Scientist: The target is the lipopolysaccharide transport periplasmic protein LptA, from unclassified Gammaproteobacteria: MSTAEDQVFKYLLFGLLFPVKGSGLESDQWQPIRIQADSAEIIEERGLSIYKGDVSIVQGSLQINAETVEIKSEDRKILEVLALSNVGSKKLARFRQTLSNDGEEIFAEAKKISYMVQEGHLTLNGQAKLEQREDIFSGEMLFYDINRGSVNLESGSPKGRINMTISPKEKL

The starting design is a 72-residue minibinder: DKEELFRRIRESFERGFEARKREYKKDPQLLFKLALEFYNAVTENASEEEAREIADHLWDLFLEFYRLLRSE

A model of the two together, with the target as the first chain:
């Protein structure tokens, strides 16, 4: 009769469960999304959710903070997160995430931030600032590609180091 | 007149979008660069307040056409 114990499955499961070194964006996408706000309005026919009042969105290491956040979804997938500061407010929208590149963090802030979730595209509008490593980039509008793990700028320096892109209005 | 300026910006931006639509779908950063080109051209002699309004308008256009690319 069967005796206890054929542990081939156990060894295969151990091998399949061996943690793969990874952090930042890839592990973030498997984490639940948690949203905190003072109020929410759900417009189901447009796939639109609007959150107001010290909004906080967390998904793993991804953090988004703003006075207002609009989320567009389709087929139970989030397509876009739009983080907005109130008109006249001094509080900027903020985005922070740990990248998979050895725990490197990016930090971004602006009056308006758009995050295209599926494409990994981050765009900043108004008093835009992006910090990555020792580099600080500022301007009126900025674009960042999260999946490449680096800042994409028009006037870029070569690989590995990114100099600040300064708009005339961001110099002070 | 500001409304006429924004209408002309939109029309020109839309023509630029349609001319290279396939390229923008493959690399939406190029569409963002198109918006920056318009911003730099239109704000060359603009006041700070005018430049801020133009930036908001161009950013909204970029998002609108980005969403069109995604839905197609």
């Amino acid at each position: 009769m069967s005796t206890a114990e054929d542990q081939v499955f156990k060894y295969l499961l151990f091998g399949l469960l061996f943690p793969v070194k990874g952090s930042g964006l890839e592990s973030d996408q498997w984490q639940p999304i948690r949203i905190q706000a003072d109020s929410a309005e759900i417009i189901e026919e447009r796939g639109l959710s609007i959150y107001k009042g010290d909004v906080s969105i967390v998904q793993g290491s991804l953090q988004i903070n703003a006075e207002t956040v609009e989320i567009k979804s389709e087929d139970r997938k989030i397509l876009e997160v739009l983080a907005l500061s109130n008109v006249g407010s001094k509080k900027l929208a903020r985005f922070r995430q740990t990248l998979s590149n050895d725990g490197e963090e990016i930090f971004a802030e602006a009056k308006k931030i758009s995050y295209m979730v599926q494409e990994g595209h981050l765009t900043l509008n108004g008093q835009a600032k992006l910090e990555q490593r020792e580099d600080i980039f500022s301007g009126e509008m900025l674009f960042y590609d999260i999946n490449r793990g680096s800042v994409n700028l028009e006037s870029g320096s070569p690989k590995g180091r990114i100099n600040m892109t300064i708009s005339p209005k961001e110099k002070l | 007149d500001k409304e006429e300026l924004f209408r002309r910006i939109r029309e020109s931006f839309e023509r630029g979008f349609e001319a290279r639509k396939r390229e923008y779908k493959k690399d939406p950063q190029l569409l963002f660069k198109l918006a920056l080109e318009f911003y730099n051209a239109v704000t060359e002699n603009a006041s700070e307040e005018e430049a801020r309004e133009i930036a908001d308008h161009l950013w909204d256009l970029f998002l609108e056409f980005y969403r069109l690319l995604r839905s197609e």

Where do they meet?

Colleague: The binder's second and third helices lie across the target's strands. The site includes the target's nonpolar Leu82, Met141 and Phe143, polar Ser114, Thr123 and Asn125, and charged Glu80, Lys112 and Glu140. All structures and outcomes here are computed rather than measured, so real binding may differ.

Scientist: The first design combines Phe32→Leu and Tyr66→Gly. What do the original residues touch?

Colleague: Phe32, in helix 2, rests on the target's Thr123, Met141, Leu142 and Phe143. Tyr66, in helix 3, meets the target's Met116 and Glu119 and hydrogen-bonds to His121. The pair is predicted to impair binding severely, leaving no reliable placement. Losing both rings probably strips away packing, though their effects cannot be separated.

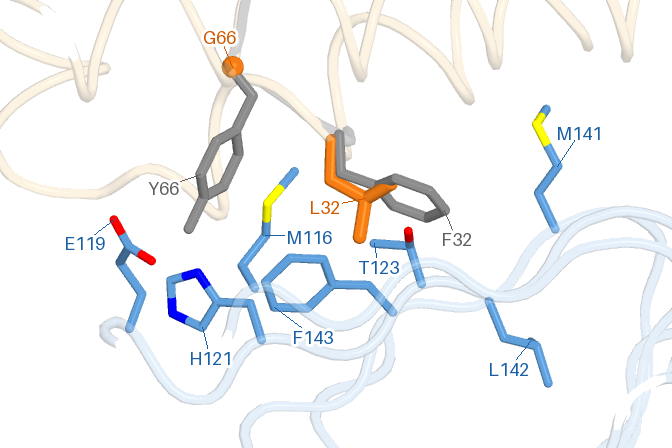
Phe32→Leu and Tyr66→Gly are overlaid on the earlier pose near Met116, His121, Met141 and Phe143, with old side chains gray, new ones orange and target residues blue. The close-ups each come from a single predicted structure, whose polar contacts are dashed; the text counts only contacts that most of the models share.

Scientist: What about Leu63→Val with Tyr66→Met?

Colleague: Leu63, also in helix 3, lies against the target's Ser114, a turn from Tyr66. A large impairment of binding is predicted, again without a dependable pose. Valine is shorter and less suited to helices, while methionine lacks tyrosine's ring and hydroxyl; either could be responsible.

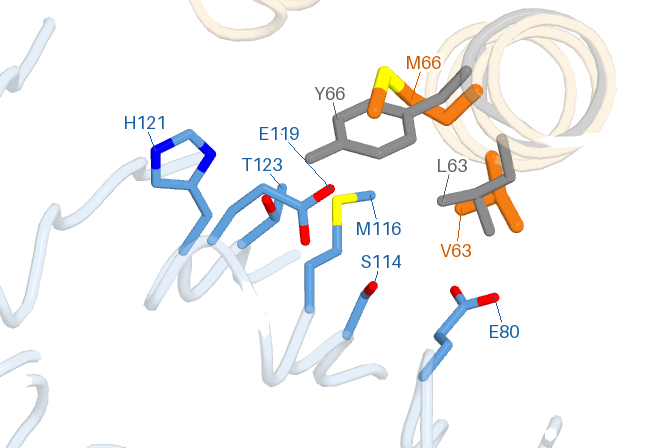
Leu63→Val and Tyr66→Met appear with the target's Ser114, Met116, Glu119 and His121.

Scientist: And Gln29→Ala with Asn40→Arg, both in helix 2?

Colleague: Gln29 touches the target's Phe143 and Asn152, while Asn40 has no consistent partner. Together the substitutions are predicted to improve binding, making this the current lead. Ala29 keeps the Phe143 contact, and Arg40 just grazes the target's Glu154. Alanine's helix preference or arginine's charge might help, but neither can take the credit alone.

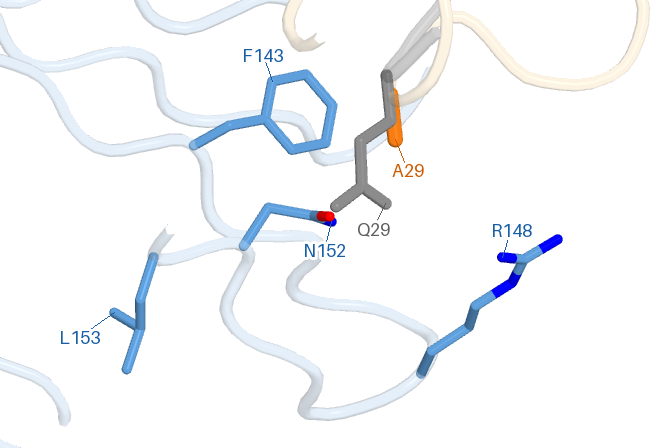
Gln29→Ala is shown near the target's Phe143, Arg148 and Asn152.

Scientist: Building on that, what does Phe32→His do?

Colleague: It replaces the ring covering the target's Thr123 and Met141 through Phe143, and is predicted to impair binding sharply. His32 still reaches Met141 through Phe143 but loses Thr123, and the binder's Leu36, Ala55 and Trp59 each give up a contact. A smaller, polar ring probably suits this largely nonpolar patch poorly.

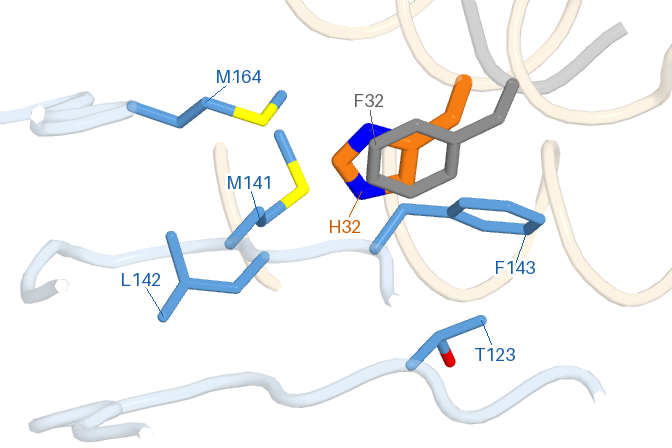
Phe32→His is drawn with the target's Thr123, Met141, Leu142 and Phe143.

Scientist: How does Tyr66→Arg fare?

Colleague: In the current lead, Tyr66 sits against the target's Met116, Glu119 and His121, hydrogen-bonding to the histidine. The prediction is greatly impaired binding. Arg66 keeps that bond and forms a salt bridge with Glu119, and new contacts appear elsewhere. However, packing against His121 goes, as does the salt bridge from the binder's Arg70 to the target's Glu80. A flexible, charged chain seems a poor replacement for tyrosine's shape.

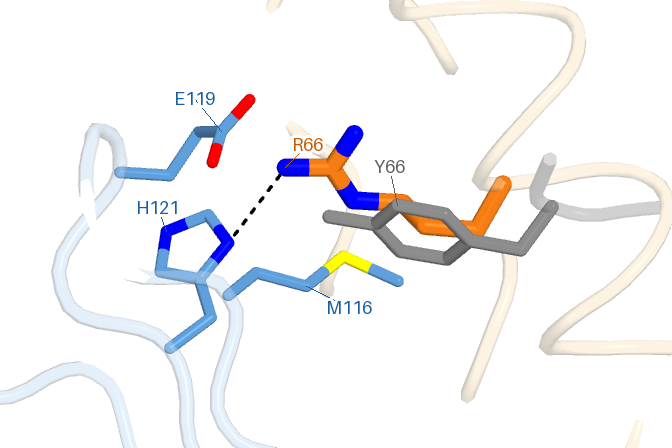
Tyr66→Arg appears beside the target's Met116, Glu119 and His121.

Scientist: What happens with Asp27→Lys and Ala46→Gln, in the binder's loops?

Colleague: Asp27 only brushes the target's Arg148, and Ala46 has no lasting contact. Predicted binding is essentially unchanged, so neither is kept. Lys27 finds no regular partner and Gln46 skims the target's Pro158. Both probably lie too far out to matter much.

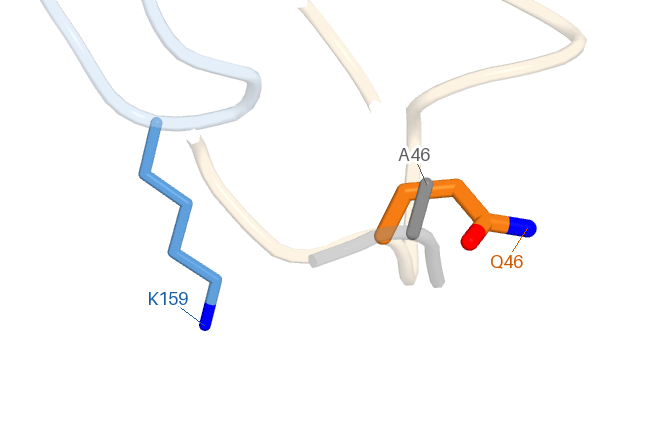
Ala46→Gln is shown with the target's Lys159.

Scientist: And Asp56→Ser, in helix 3?

Colleague: Asp56 forms a salt bridge with the target's Lys112 and a hydrogen bond with Asn125. Serine is predicted to improve binding, and this design becomes the current lead. Ser56 hydrogen-bonds to Lys112, the binder's Asp60 takes over the salt bridge, and its Trp59 gains contact with the target's Leu124. A small, neutral residue may let those neighbours settle more closely.

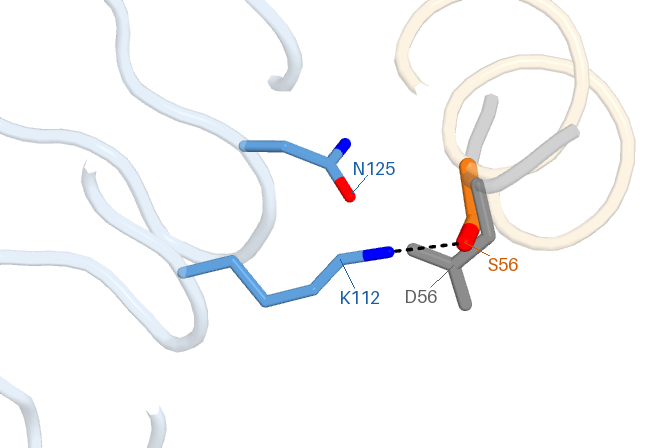
Asp56→Ser is drawn beside the target's Lys112 and Asn125.

Scientist: Suppose we combine Leu36→Val and Ala55→Gly?

Colleague: Leu36, in helix 2, now touches the target's Met141 and Ser155; Ala55, in helix 3, touches Glu140 and Met141. Little change in binding is predicted, and the current lead stays. Val36 meets the target's Glu154 instead, while Gly55 only grazes Asn125 and Met141. The binder's Tyr39 picks up Glu140, perhaps offsetting the lost packing.

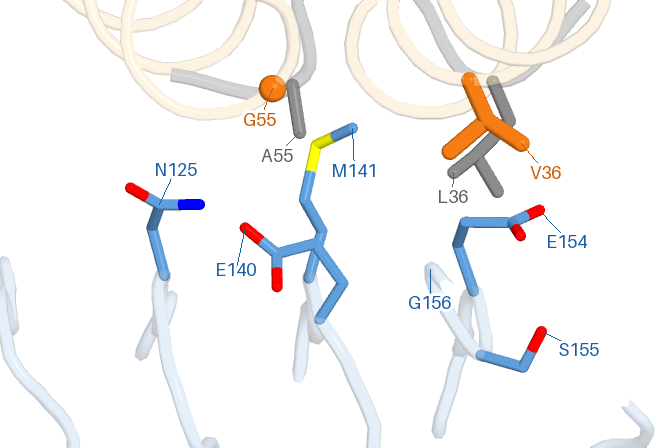
Leu36→Val and Ala55→Gly appear with the target's Glu140, Met141, Glu154 and Ser155.

Scientist: What does Trp59→Asp change?

Colleague: Trp59 reaches from helix 3 across the target's Leu82, Lys112 through Ser114, Thr123 through Asn125, and Met141. It also hydrogen-bonds to Thr123 and the backbone of Leu124. Aspartate is predicted to impair binding. It forms a salt bridge with Lys112 and touches Asn125, but the binder's Ser56 loses its hydrogen bond. The charge pair apparently cannot replace the broad surface tryptophan covers.

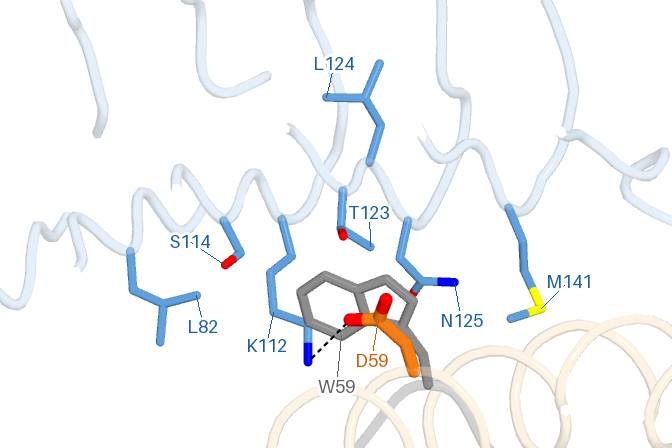
Trp59→Asp is shown among the target's Leu82, Lys112, Thr123, Asn125 and Met141.

Scientist: How about Ala55→Val?

Colleague: That enlarges the side chain facing the target's Glu140 and Met141, and predicted binding is heavily impaired. Val55 keeps only Met141. The binder's Tyr39 moves from Met141 to the target's Gly156, and Ser56 no longer bonds to Lys112. The branched side chain probably crowds a tight space and displaces its neighbours.

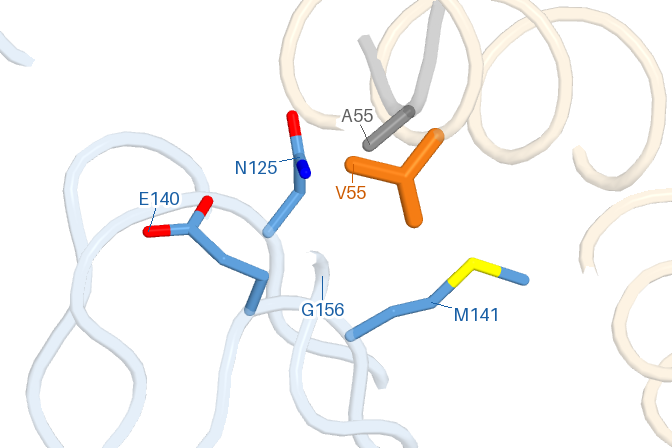
Ala55→Val is drawn near the target's Asn125, Glu140, Met141 and Gly156.

Scientist: And Leu63→Val paired with Tyr66→Phe?

Colleague: Leu63 still rests on the target's Ser114, and Tyr66 on Met116, Glu119 and His121. This pair is predicted to impair binding drastically, with no trustworthy pose. Phenylalanine keeps the ring but cannot hydrogen-bond to His121. That might matter, although the valine could equally explain the loss.

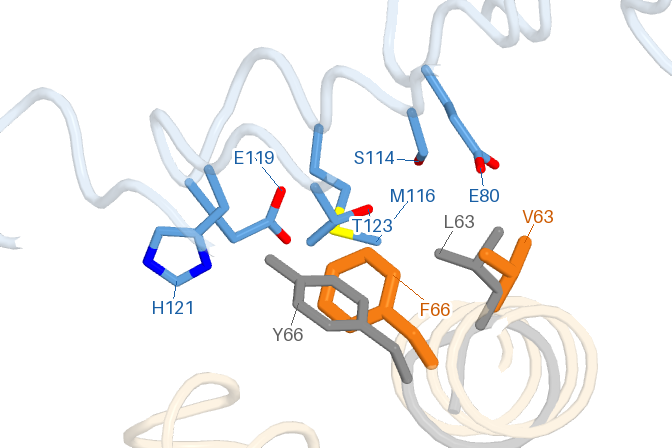
Leu63→Val and Tyr66→Phe appear with the target's Ser114, Met116, Glu119 and His121.

Scientist: What if Leu63→Val accompanies Phe32→Tyr?

Colleague: In the current lead, Phe32 covers the target's Met141 through Phe143, with Leu63 on Ser114. Binding is predicted to be badly impaired, and the placement is too uncertain to read contacts. Every design with Val63 has fared this way, which casts suspicion on it, but each carries another substitution.

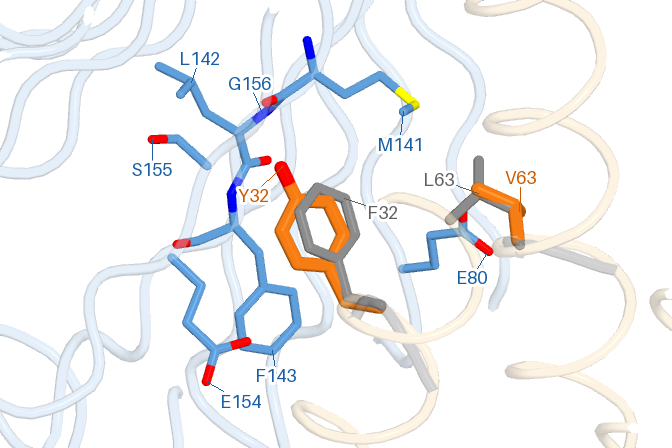
Phe32→Tyr and Leu63→Val are overlaid on the earlier pose near the target's Glu80, Met141, Leu142 and Phe143.

Scientist: Then Phe32→Tyr with Arg67→His?

Colleague: Phe32 has those same partners, and Arg67, in helix 3, forms a salt bridge with the target's Glu80. The predictions show a major impairment of binding. Tyr32 keeps its packing, adds the target's Asn152, and hydrogen-bonds to the backbone of Met141 and Leu142. His67 hydrogen-bonds to Glu80, but neither it nor Arg70 makes a salt bridge there. Lost charge pairing or the cost of burying a hydroxyl could outweigh the new bonds.

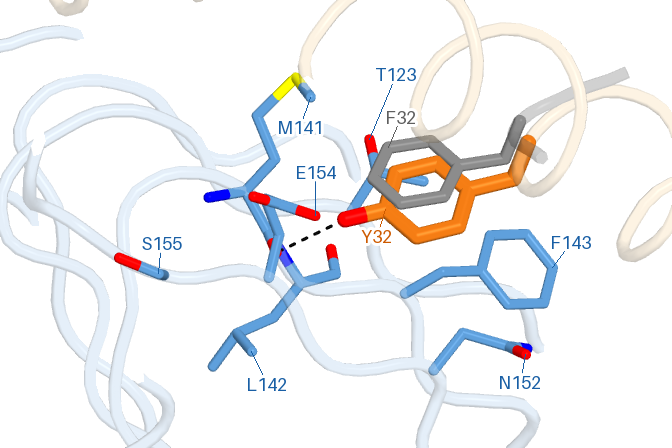
Phe32→Tyr is shown with the target's Met141, Leu142, Phe143 and Asn152.

Scientist: What does Leu63→Asn do?

Colleague: It replaces the leucine lying on the target's Ser114 and is predicted to impair binding. Asn63 hydrogen-bonds to that serine, but the bond apparently does not repay the lost packing. Like valine, asparagine is shorter than leucine and less comfortable in a helix.

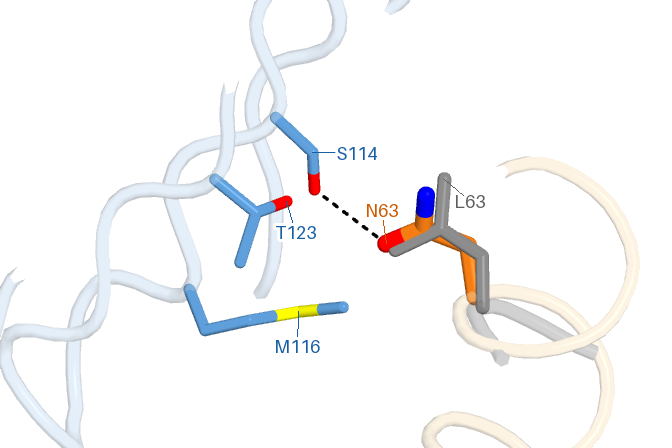
Leu63→Asn is drawn beside the target's Ser114, Met116 and Thr123.

Scientist: And Ala55→Gly by itself?

Colleague: This removes the methyl group touching the target's Glu140 and Met141. Binding is predicted to stay about level, so alanine is retained. Gly55 lightly brushes the target's Asn125 and Met141, while the binder's Tyr39 gains Glu140 and Ser155. Given the valine result, this position seems to tolerate shrinking much better than added bulk.

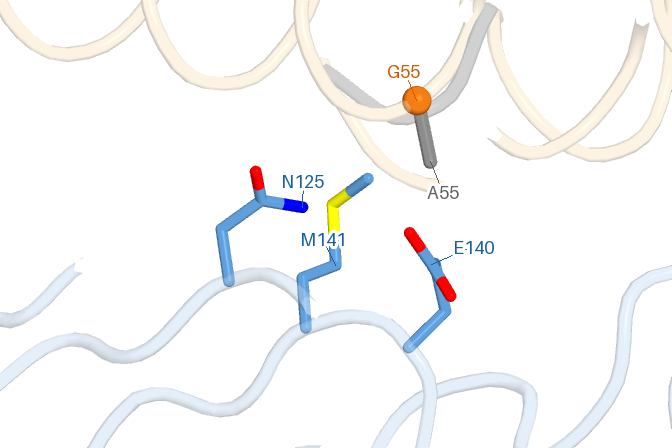
Ala55→Gly appears with the target's Asn125, Glu140 and Met141.

Scientist: Which design comes out best overall?

Colleague: The one carrying Gln29→Ala, Asn40→Arg and Asp56→Ser. It is predicted to improve binding over the start, with a confidently modelled interface: DKEELFRRIRESFERGFEARKREYKKDPALLFKLALEFYRAVTENASEEEAREIASHLWDLFLEFYRLLRSE

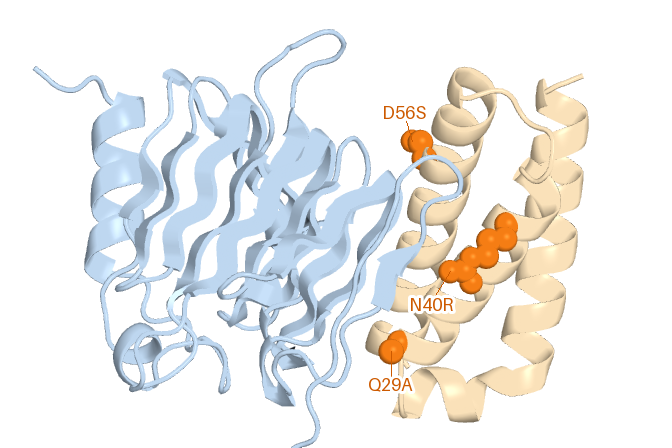
The final complex shows the target in pale blue and the binder in pale orange, with side chains that differ from the start as orange spheres.

Scientist: So what does this target want from a binder?

Colleague: The predictions favor three aromatic anchors: Phe32 on the target's Met141 through Phe143, Trp59 across the strands around Thr123, and Tyr66 against Met116 and His121. They also favor leucine at binder position 63, alanine or glycine at 55, and a small polar serine at 56. Around these, the best design pairs Asp60 with the target's Lys112, and Arg67 and Arg70 with its Glu80, though those salt bridges are not tested in isolation. Ala29 and Arg40 are favored as a pair, while loop positions 27 and 46 appear tolerant.

The predictions argue against bulk at 55 and against exchanging the anchors or Leu63 for more polar or charged residues. On this surface, a new hydrogen bond or salt bridge is not expected to make up for lost packing.